# Changing a minibinder against a Bacillales NUDIX protein

The target is a NUDIX domain-containing protein from Bacillales.

Target sequence: MRNRGSVILIDQNRIALIKRVRSGQTYYVFPGGGIEPHETPEEAAKREAFEELGIRVELGELFTTDYFDGKQYFYLAHRVSGVFGSGQGDEFKQGDNRGSYEPVWLKISELPQHNVLPEEVAQKLYQQGEAICSISMGTKSN

Starting binder: MSLSKYSKKAIKLFKEFAKLYEKDPEEFKKLIKENPEVKKLFNSFLVQYGDEDITAEEIIKLLEKELNQ

Co-folded model of the target and the binder:
């Protein structure tokens, strides 16, 4: 059992995801990971975004939660600094039991064309599509 | 509450398929495709544990714990 902090990192109409291939299964997850002791869900989400993407983020609202053997938090986010995918290129070629790992951008309109998980989070994001992009941009400029 | 949203039948079936997950991924893929509730359970597992070095035996142990509760 572990809790997880994850980000829904938005740039215009695109969402940052991690493409995974593990044991012949291809799927996409939101950048994130386990919440460490004495860490808030927000701190974990920011730390994991930096570790996995090379991106420092500012969090917006808690978009939703999910639950499977622990609570999973999904925060709206935008990039503050860093270069997407920096320092991540060669680790996927090492081969281990955790499989491959690739940071990618997908358009919100294309989410149903991919195995994006959790399915309920991806569906909610797709259904809100254009509105979520406007809210994220509007709340940060003012 | 963790796995309570899945039927015990789906959990038992996933436990039976979990041995294939690492040893015969193509056969596992066929079996979960034919069993949508098991596919959803497997997808939830991927979100929670896909970034961990977790074995089929550890997956089976977690499922057995849930079945006995």
């Amino acid at each position: 059992m572990r809790n997880r902090g994850s980000v829904i990192l938005i740039d215009q109409n695109r969402i940052a995801l991690i493409k995974r291939v593990r044991s012949g299964q291809t799927y996409y997850v939101f950048p994130g990971g386990g919440i460490e002791p004495h860490e808030t869900p927000e701190e974990a989400a920011k730390r994991e975004a930096f570790e996995e993407l090379g991106i420092r983020v500012e969090l917006g609202e808690l978009f939703t939660t999910d639950y499977f053997d622990g609570k999973q938090y999904f925060y709206l986010a935008h990039r503050v600094s860093g270069v997407f995918g920096s320092g991540q290129g060669d680790e996927f070629k090492q081969g281990d039991n955790r499989g491959s790992y690739e940071p990618v951008w997908l358009k919100i309109s294309e989410l149903p064309q991919h195995n994006v998980l959790p399915e309920e989070v991806a569906q909610k994001l797709y259904q809100q599509g254009e509105a979520i992009c406007s809210i994220s941009m509007g709340t940060k400029s003012n | 509450m963790s796995l309570s949203k899945y039927s015990k039948k789906a959990i038992k079936l996933f436990k039976e398929f979990a041995k294939l997950y690492e040893k015969d991924p193509e056969e596992f893929k066929k079996l979960i495709k034919e069993n949508p509730e098991v596919k959803k359970l497997f997808n939830s597992f991927l979100v929670q544990y896909g970034d961990e070095d977790i074995t089929a035996e550890e997956i089976i142990k977690l499922l057995e714990k849930e079945l006995n509760q």

Every structure and every change in binding described here is a computed prediction, not a measurement.

## Glu22 to Asp and Asp53 to Asn

Is predicted binding enhanced by changing the binder's Glu22 to Asp and Asp53 to Asn?

Result: Yes, enhanced. This candidate becomes the parent, the best design so far, on which further changes are made. Position 22, in the first helix, has no lasting target contact either way. Loop residue 53 loses its charge but still rests against target Arg98. These contacts do not explain the gain, and neither change can be credited alone.

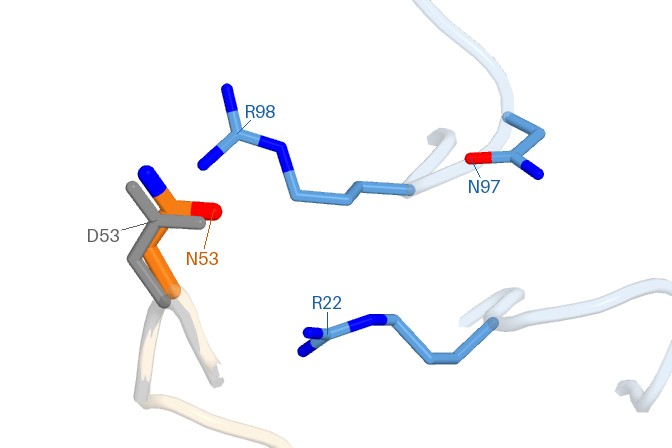
Asp53 to Asn near target Arg22 and Arg98, with the old side chain gray, the new one orange and target residues blue. In every panel, a dashed line is a polar contact in that particular model; the description keeps to bonds found in a majority of the models.

## Ser2 to Asn and Glu52 to Pro

Does changing the binder's Ser2 to Asn and Glu52 to Pro improve predicted complementarity with the target?

Result: No, predicted binding worsens greatly, and the parent stays. Position 2 only grazes the target either way. Glu52, in the third helix, forms a salt bridge with target Arg2 and a backbone hydrogen bond to target Arg22. Proline loses both, and the binder settles differently. The missing charge and proline's backbone constraints are plausible causes.

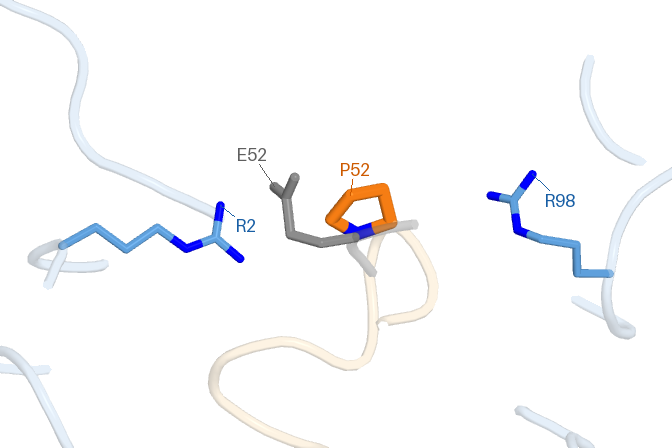
Glu52 to Pro with target Arg2 and Arg98.

## Val47 to Thr

Should I prioritize Val47 to Thr when choosing which binders to make?

Result: No, deprioritize it; predicted binding falls. Val47, in the third helix, nestles against target Leu117 and Pro118. Threonine keeps the proline contact and gains a backbone hydrogen bond to target Arg4, but loses the leucine. Since the two side chains are similar in shape, this patch probably prefers a methyl to a hydroxyl.

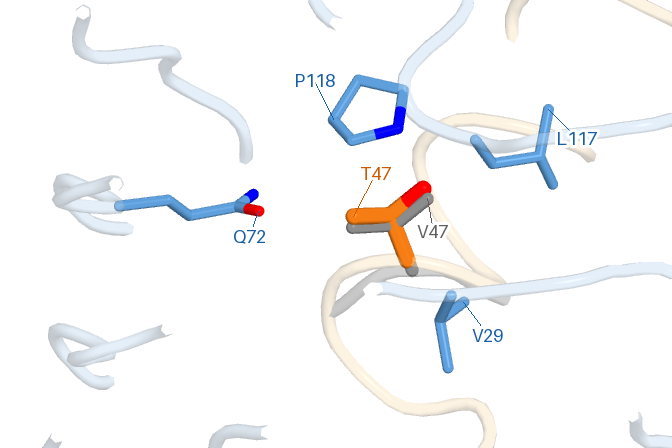
Val47 to Thr beside target Leu117 and Pro118.

## Lys5 to Arg and Gln48 to Asp

Is predicted binding enhanced by the variant with Lys5 to Arg and Gln48 to Asp?

Result: No, sharply diminished, so both changes are dropped. In the parent, loop residue Lys5 pairs with target Glu120. Gln48, in the third helix, hydrogen bonds to target Gln72 and to the backbone of target Arg2, Phe68 and Asp69. The candidate cannot be placed reliably, so its contacts are unknown. A shorter, charged aspartate may be unable to sustain that network.

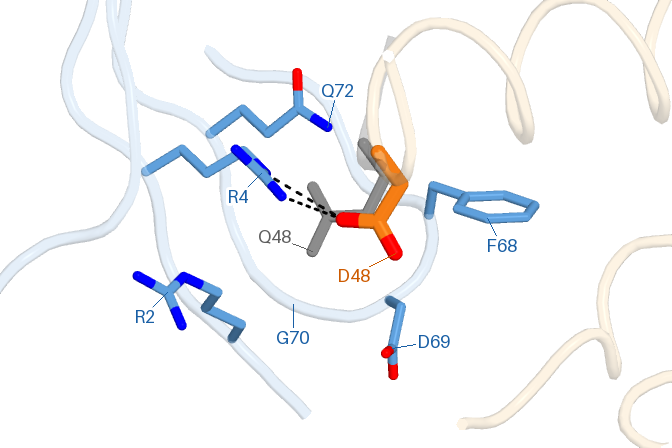
Gln48 to Asp among target Arg2, Phe68, Asp69 and Gln72.

## Phe42 to Ala and Phe45 to Tyr

Does changing Phe42 to Ala and Phe45 to Tyr improve the predicted fit?

Result: No, predicted binding is far worse, and the parent stands. In the binder's third helix, Phe42 lies against target Gln25 and Phe45 against target Phe68. Alanine loses its contact, while tyrosine trades the aromatic pairing for a hydrogen bond to target Arg22. Lost packing at either position could account for the drop.

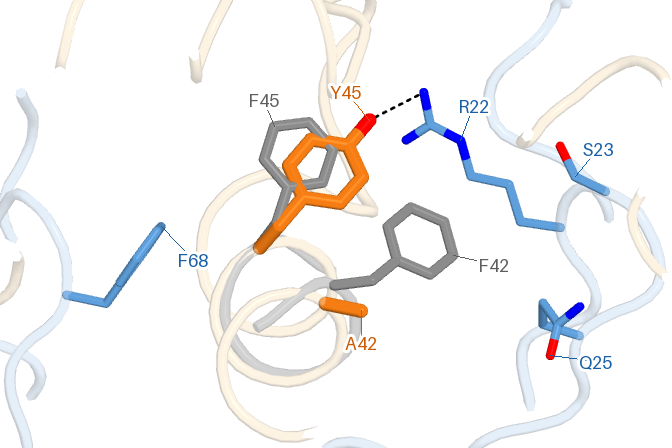
Phe42 to Ala and Phe45 to Tyr near target Arg22, Gln25 and Phe68.

## Lys29 to Gln and Lys39 to Gln

Should I prioritize a binder with Lys29 to Gln and Lys39 to Gln?

Result: Yes, prioritize it; predicted binding rises, making this the new parent. Lys29, in the second helix, touches target Ser23 and Gly24. Glutamine hydrogen bonds to that serine's backbone and lies along target Gly24 and Gln25. Position 39, in the third helix, keeps its hydrogen bond to target Gln25. The added bond may help, as may shedding positive charge near target Arg22, but the changes are not tested separately.

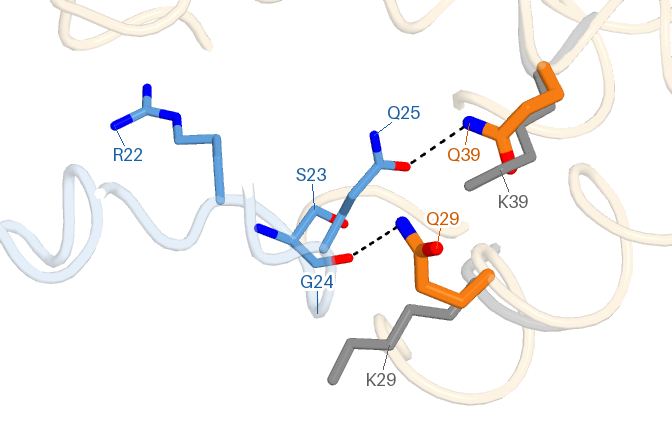
Lys29 to Gln and Lys39 to Gln by target Ser23, Gly24 and Gln25.

## Leu41 to Tyr

Is binding expected to be enhanced by the Leu41 to Tyr variant?

Result: No, diminished, so leucine stays. Both side chains reach target Phe68 from the third helix, but with tyrosine present, binder Leu3 loses its own contact with that ring. The bulkier residue may crowd its neighbours.

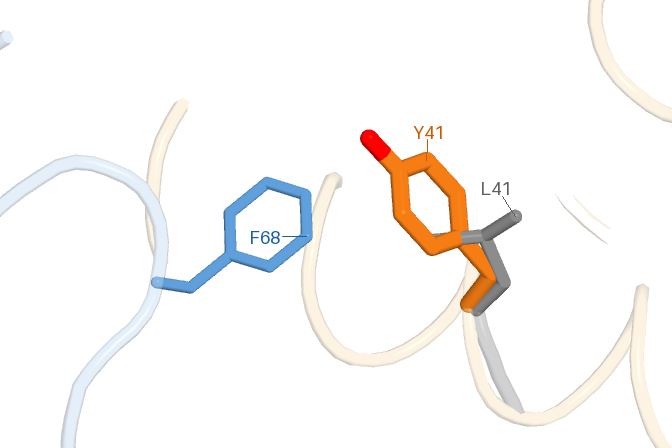
Leu41 to Tyr against target Phe68.

## Gln29 to Glu and Gln48 to Lys

Does changing Gln29 to Glu and Gln48 to Lys improve modelled complementarity?

Result: No, predicted binding worsens greatly, and neither is kept. Glutamate's side chain cannot donate a hydrogen bond, and the link from position 29 to target Ser23 disappears. Lys48 still bonds to the backbone of target Arg2 and Asp69, but not to target Gln72 or the Phe68 backbone. Both sites may need an amide, which can both donate and accept.

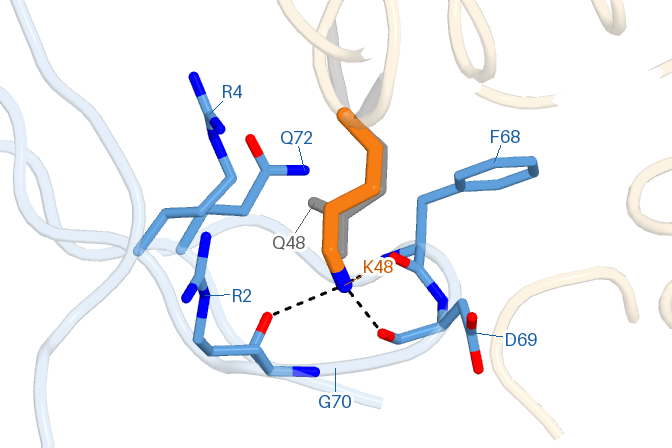
Gln48 to Lys among target Arg2, Phe68, Asp69 and Gln72.

## Asn53 to Gln

Should I move Asn53 to Gln up the list of binders to make?

Result: No particular reason; predicted binding is about the same, and the parent stays. In this comparison asparagine only brushes target Arg22, and glutamine brushes target Arg22 and Arg98. Such light contact seems to leave room for either amide.

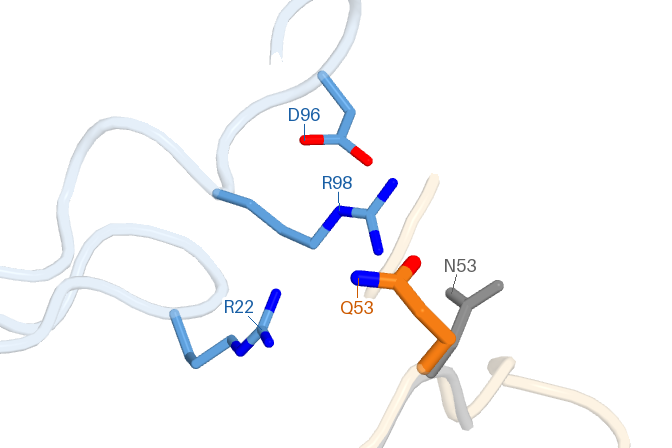
Asn53 to Gln near target Arg22 and Arg98.

## Gln48 to Asn and Asp51 to Glu

Is predicted binding enhanced by Gln48 to Asn together with Asp51 to Glu?

Result: No, greatly diminished, and both are discarded. The shorter Asn48 still touches target Phe68 but loses the hydrogen bonds to target Gln72 and the Asp69 backbone. Asp51, also in the third helix, forms salt bridges with target Arg2 and Arg4, whereas glutamate retains only Arg4. Each change preserves the chemical group, which suggests that length matters at one or both positions.

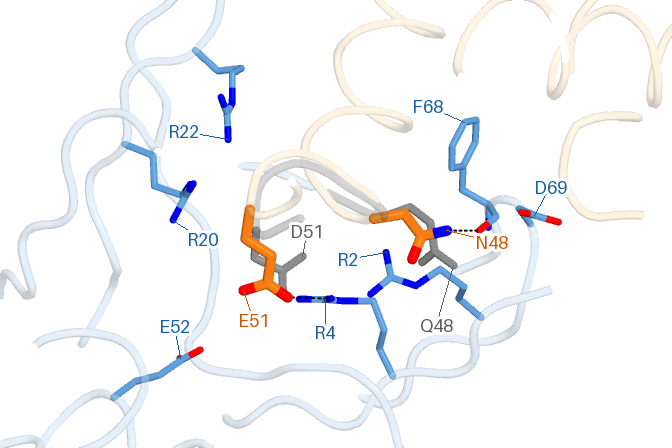
Gln48 to Asn and Asp51 to Glu near target Arg2, Arg4, Phe68 and Asp69.

## Tyr21 to Met

Does Tyr21 to Met improve the predicted fit at the interface?

Result: Yes, predicted binding improves, and this candidate becomes the parent. Tyr21, in the first helix, presses against target Ser23 and bonds to it through the binder backbone. Methionine keeps only the hydrogen bond, while binder Ile54 gains a backbone bond to target Arg22. A slimmer, flexible side chain may ease the fit, though the contacts give no clear reason.

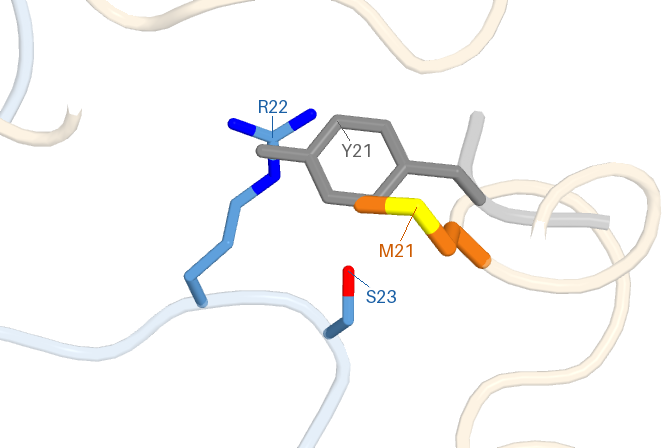
Tyr21 to Met beside target Arg22 and Ser23.

## Asn53 to Met and Thr55 to Lys

Should I prioritize Asn53 to Met combined with Thr55 to Lys?

Result: No, deprioritize it; predicted binding falls. These loop positions keep their contacts, 53 against target Arg98 and 55 just skimming target Arg22. Elsewhere, binder Gln48 loses its bond to target Gln72, and binder Tyr49 loses packing against target Arg2 and Asp69. A lysine near arginines may be unfavorable, but the local contacts do not settle the cause.

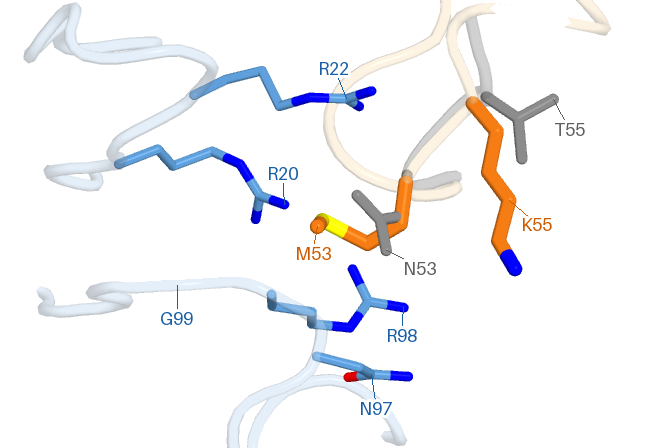
Asn53 to Met and Thr55 to Lys near target Arg22 and Arg98.

## Lys40 to Glu and Tyr49 to Ile

Is binding expected to be enhanced by Lys40 to Glu with Tyr49 to Ile?

Result: No, sharply diminished, and the parent stays. In the third helix, Lys40 has only slight contact with target Glu119. Tyr49 lies against target Arg2 and Asp69, hydrogen bonding to that aspartate and to the target's Met1 backbone. No dependable binding arrangement emerges for the candidate. Losing tyrosine's ring and hydroxyl is a likely cause, although Glu40 could also repel target Glu119.

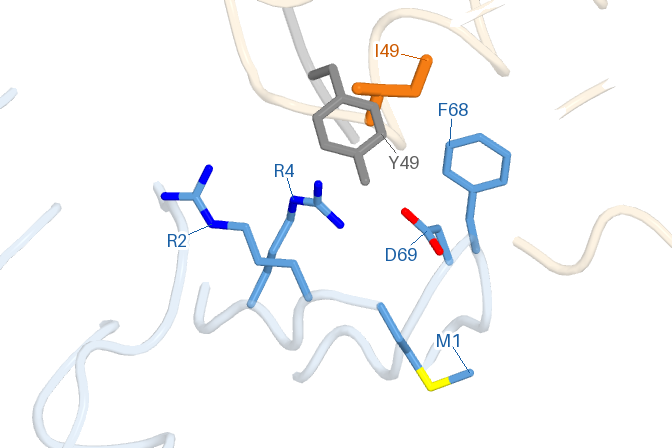
Tyr49 to Ile near target Met1, Arg2 and Asp69.

## Phe42 to Met and Gln48 to Ile

Does changing Phe42 to Met and Gln48 to Ile improve predicted complementarity?

Result: No, predicted binding worsens greatly, and neither is carried forward. Methionine preserves the contact with target Gln25. Isoleucine touches target Arg2, Phe68 and Gln72 but makes none of glutamine's hydrogen bonds. Filling this polar site with a nonpolar group is the likelier problem.

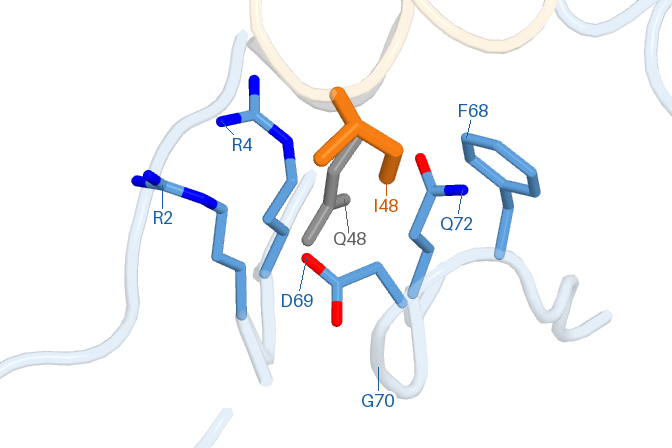
Gln48 to Ile among target Arg2, Phe68 and Gln72.

## Met21 to Tyr and Gln29 to Leu

Should I prioritize a candidate with Met21 to Tyr and Gln29 to Leu?

Result: No, deprioritize it; predicted binding falls. The restored tyrosine bonds to target Arg22 in place of methionine's backbone bond to target Ser23. Leucine covers target Ser23, Gly24 and Gln25 but lacks glutamine's hydrogen bond. Tyr21 has already fared worse than methionine, so leucine's share of the loss is uncertain.

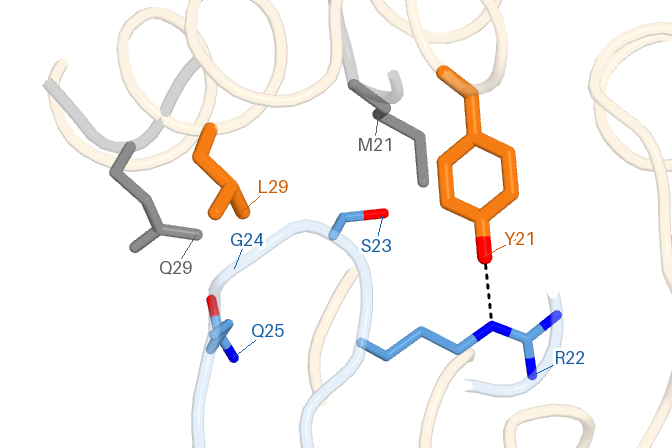
Met21 to Tyr and Gln29 to Leu along target Arg22, Ser23, Gly24 and Gln25.

## Phe45 to Trp

Is predicted binding enhanced by the Phe45 to Trp variant?

Result: No, diminished, so phenylalanine stays. Tryptophan keeps the contact with target Phe68 and also reaches target Arg22, so lost contacts do not explain the decline. Together with the tyrosine candidate, this suggests that a larger, more polar ring suits the space less well.

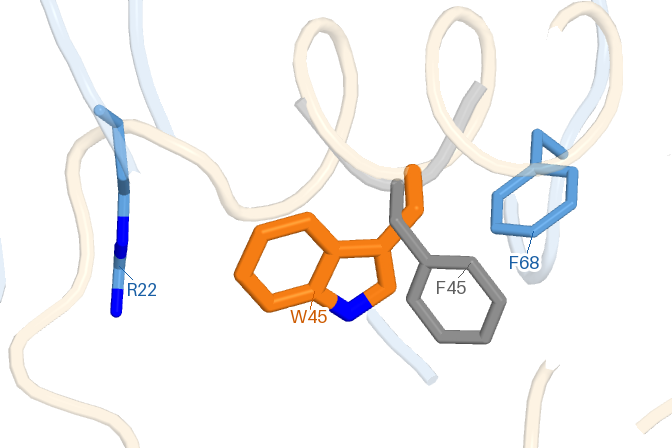
Phe45 to Trp with target Arg22 and Phe68.

## Ser44 to Ile

Does Ser44 to Ile improve modelled complementarity with the target?

Result: No, predicted binding worsens, and serine is retained. Both residues touch target Phe68 from the third helix. With isoleucine, however, binder Tyr6 and Leu41 lose that ring, and binder Gln48 loses contact with target Arg4. The branched side chain probably crowds the cluster.

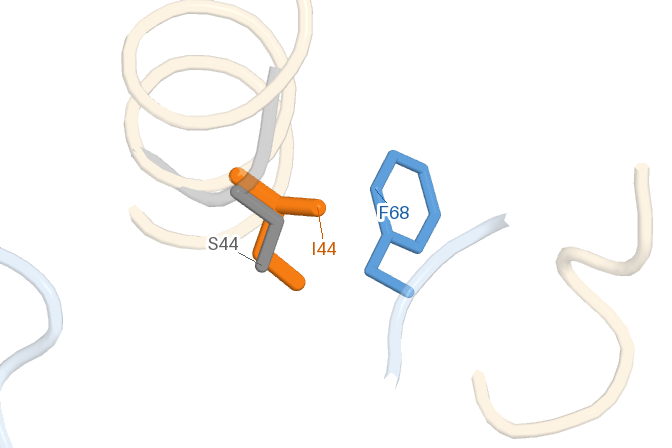
Ser44 to Ile against target Phe68.

## What the predictions favor

The best design overall carries Tyr21 to Met, Glu22 to Asp, Lys29 to Gln, Lys39 to Gln and Asp53 to Asn. Its interface is modelled with confidence, and it is predicted to bind far better than the starting binder.

Final binder: MSLSKYSKKAIKLFKEFAKLMDKDPEEFQKLIKENPEVQKLFNSFLVQYGDENITAEEIIKLLEKELNQ

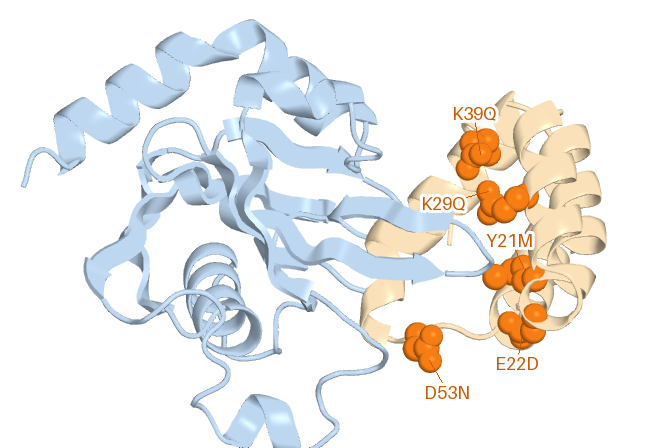
The whole final complex, with the target pale blue, the binder pale orange and side chains that differ from the start as orange spheres.

The binder's third helix carries most of the interface. The predictions favor glutamine at 48 to link the target's Arg2, Phe68, Asp69 and Gln72, tyrosine at 49 against target Asp69, and Asp51 and Glu52 facing the target's Arg2 and Arg4 region. Every candidate that alters one of these positions fares far worse, though each carries a second change.

Nonpolar contacts appear to need the right size. Target Phe68 is best served by binder Leu41, Phe45 and a small Ser44, and target Leu117 and Pro118 by binder Val47. Along target Ser23 to Gln25, the favored binder combination is Met21, neutral glutamines at 29 and 39, and Phe42. Binder position 53 accepts either amide.

The predictions argue against adding bulk around target Phe68, making binder position 47 polar, placing proline at 52, or altering the length or chemistry of the side chains in the polar network around Gln48.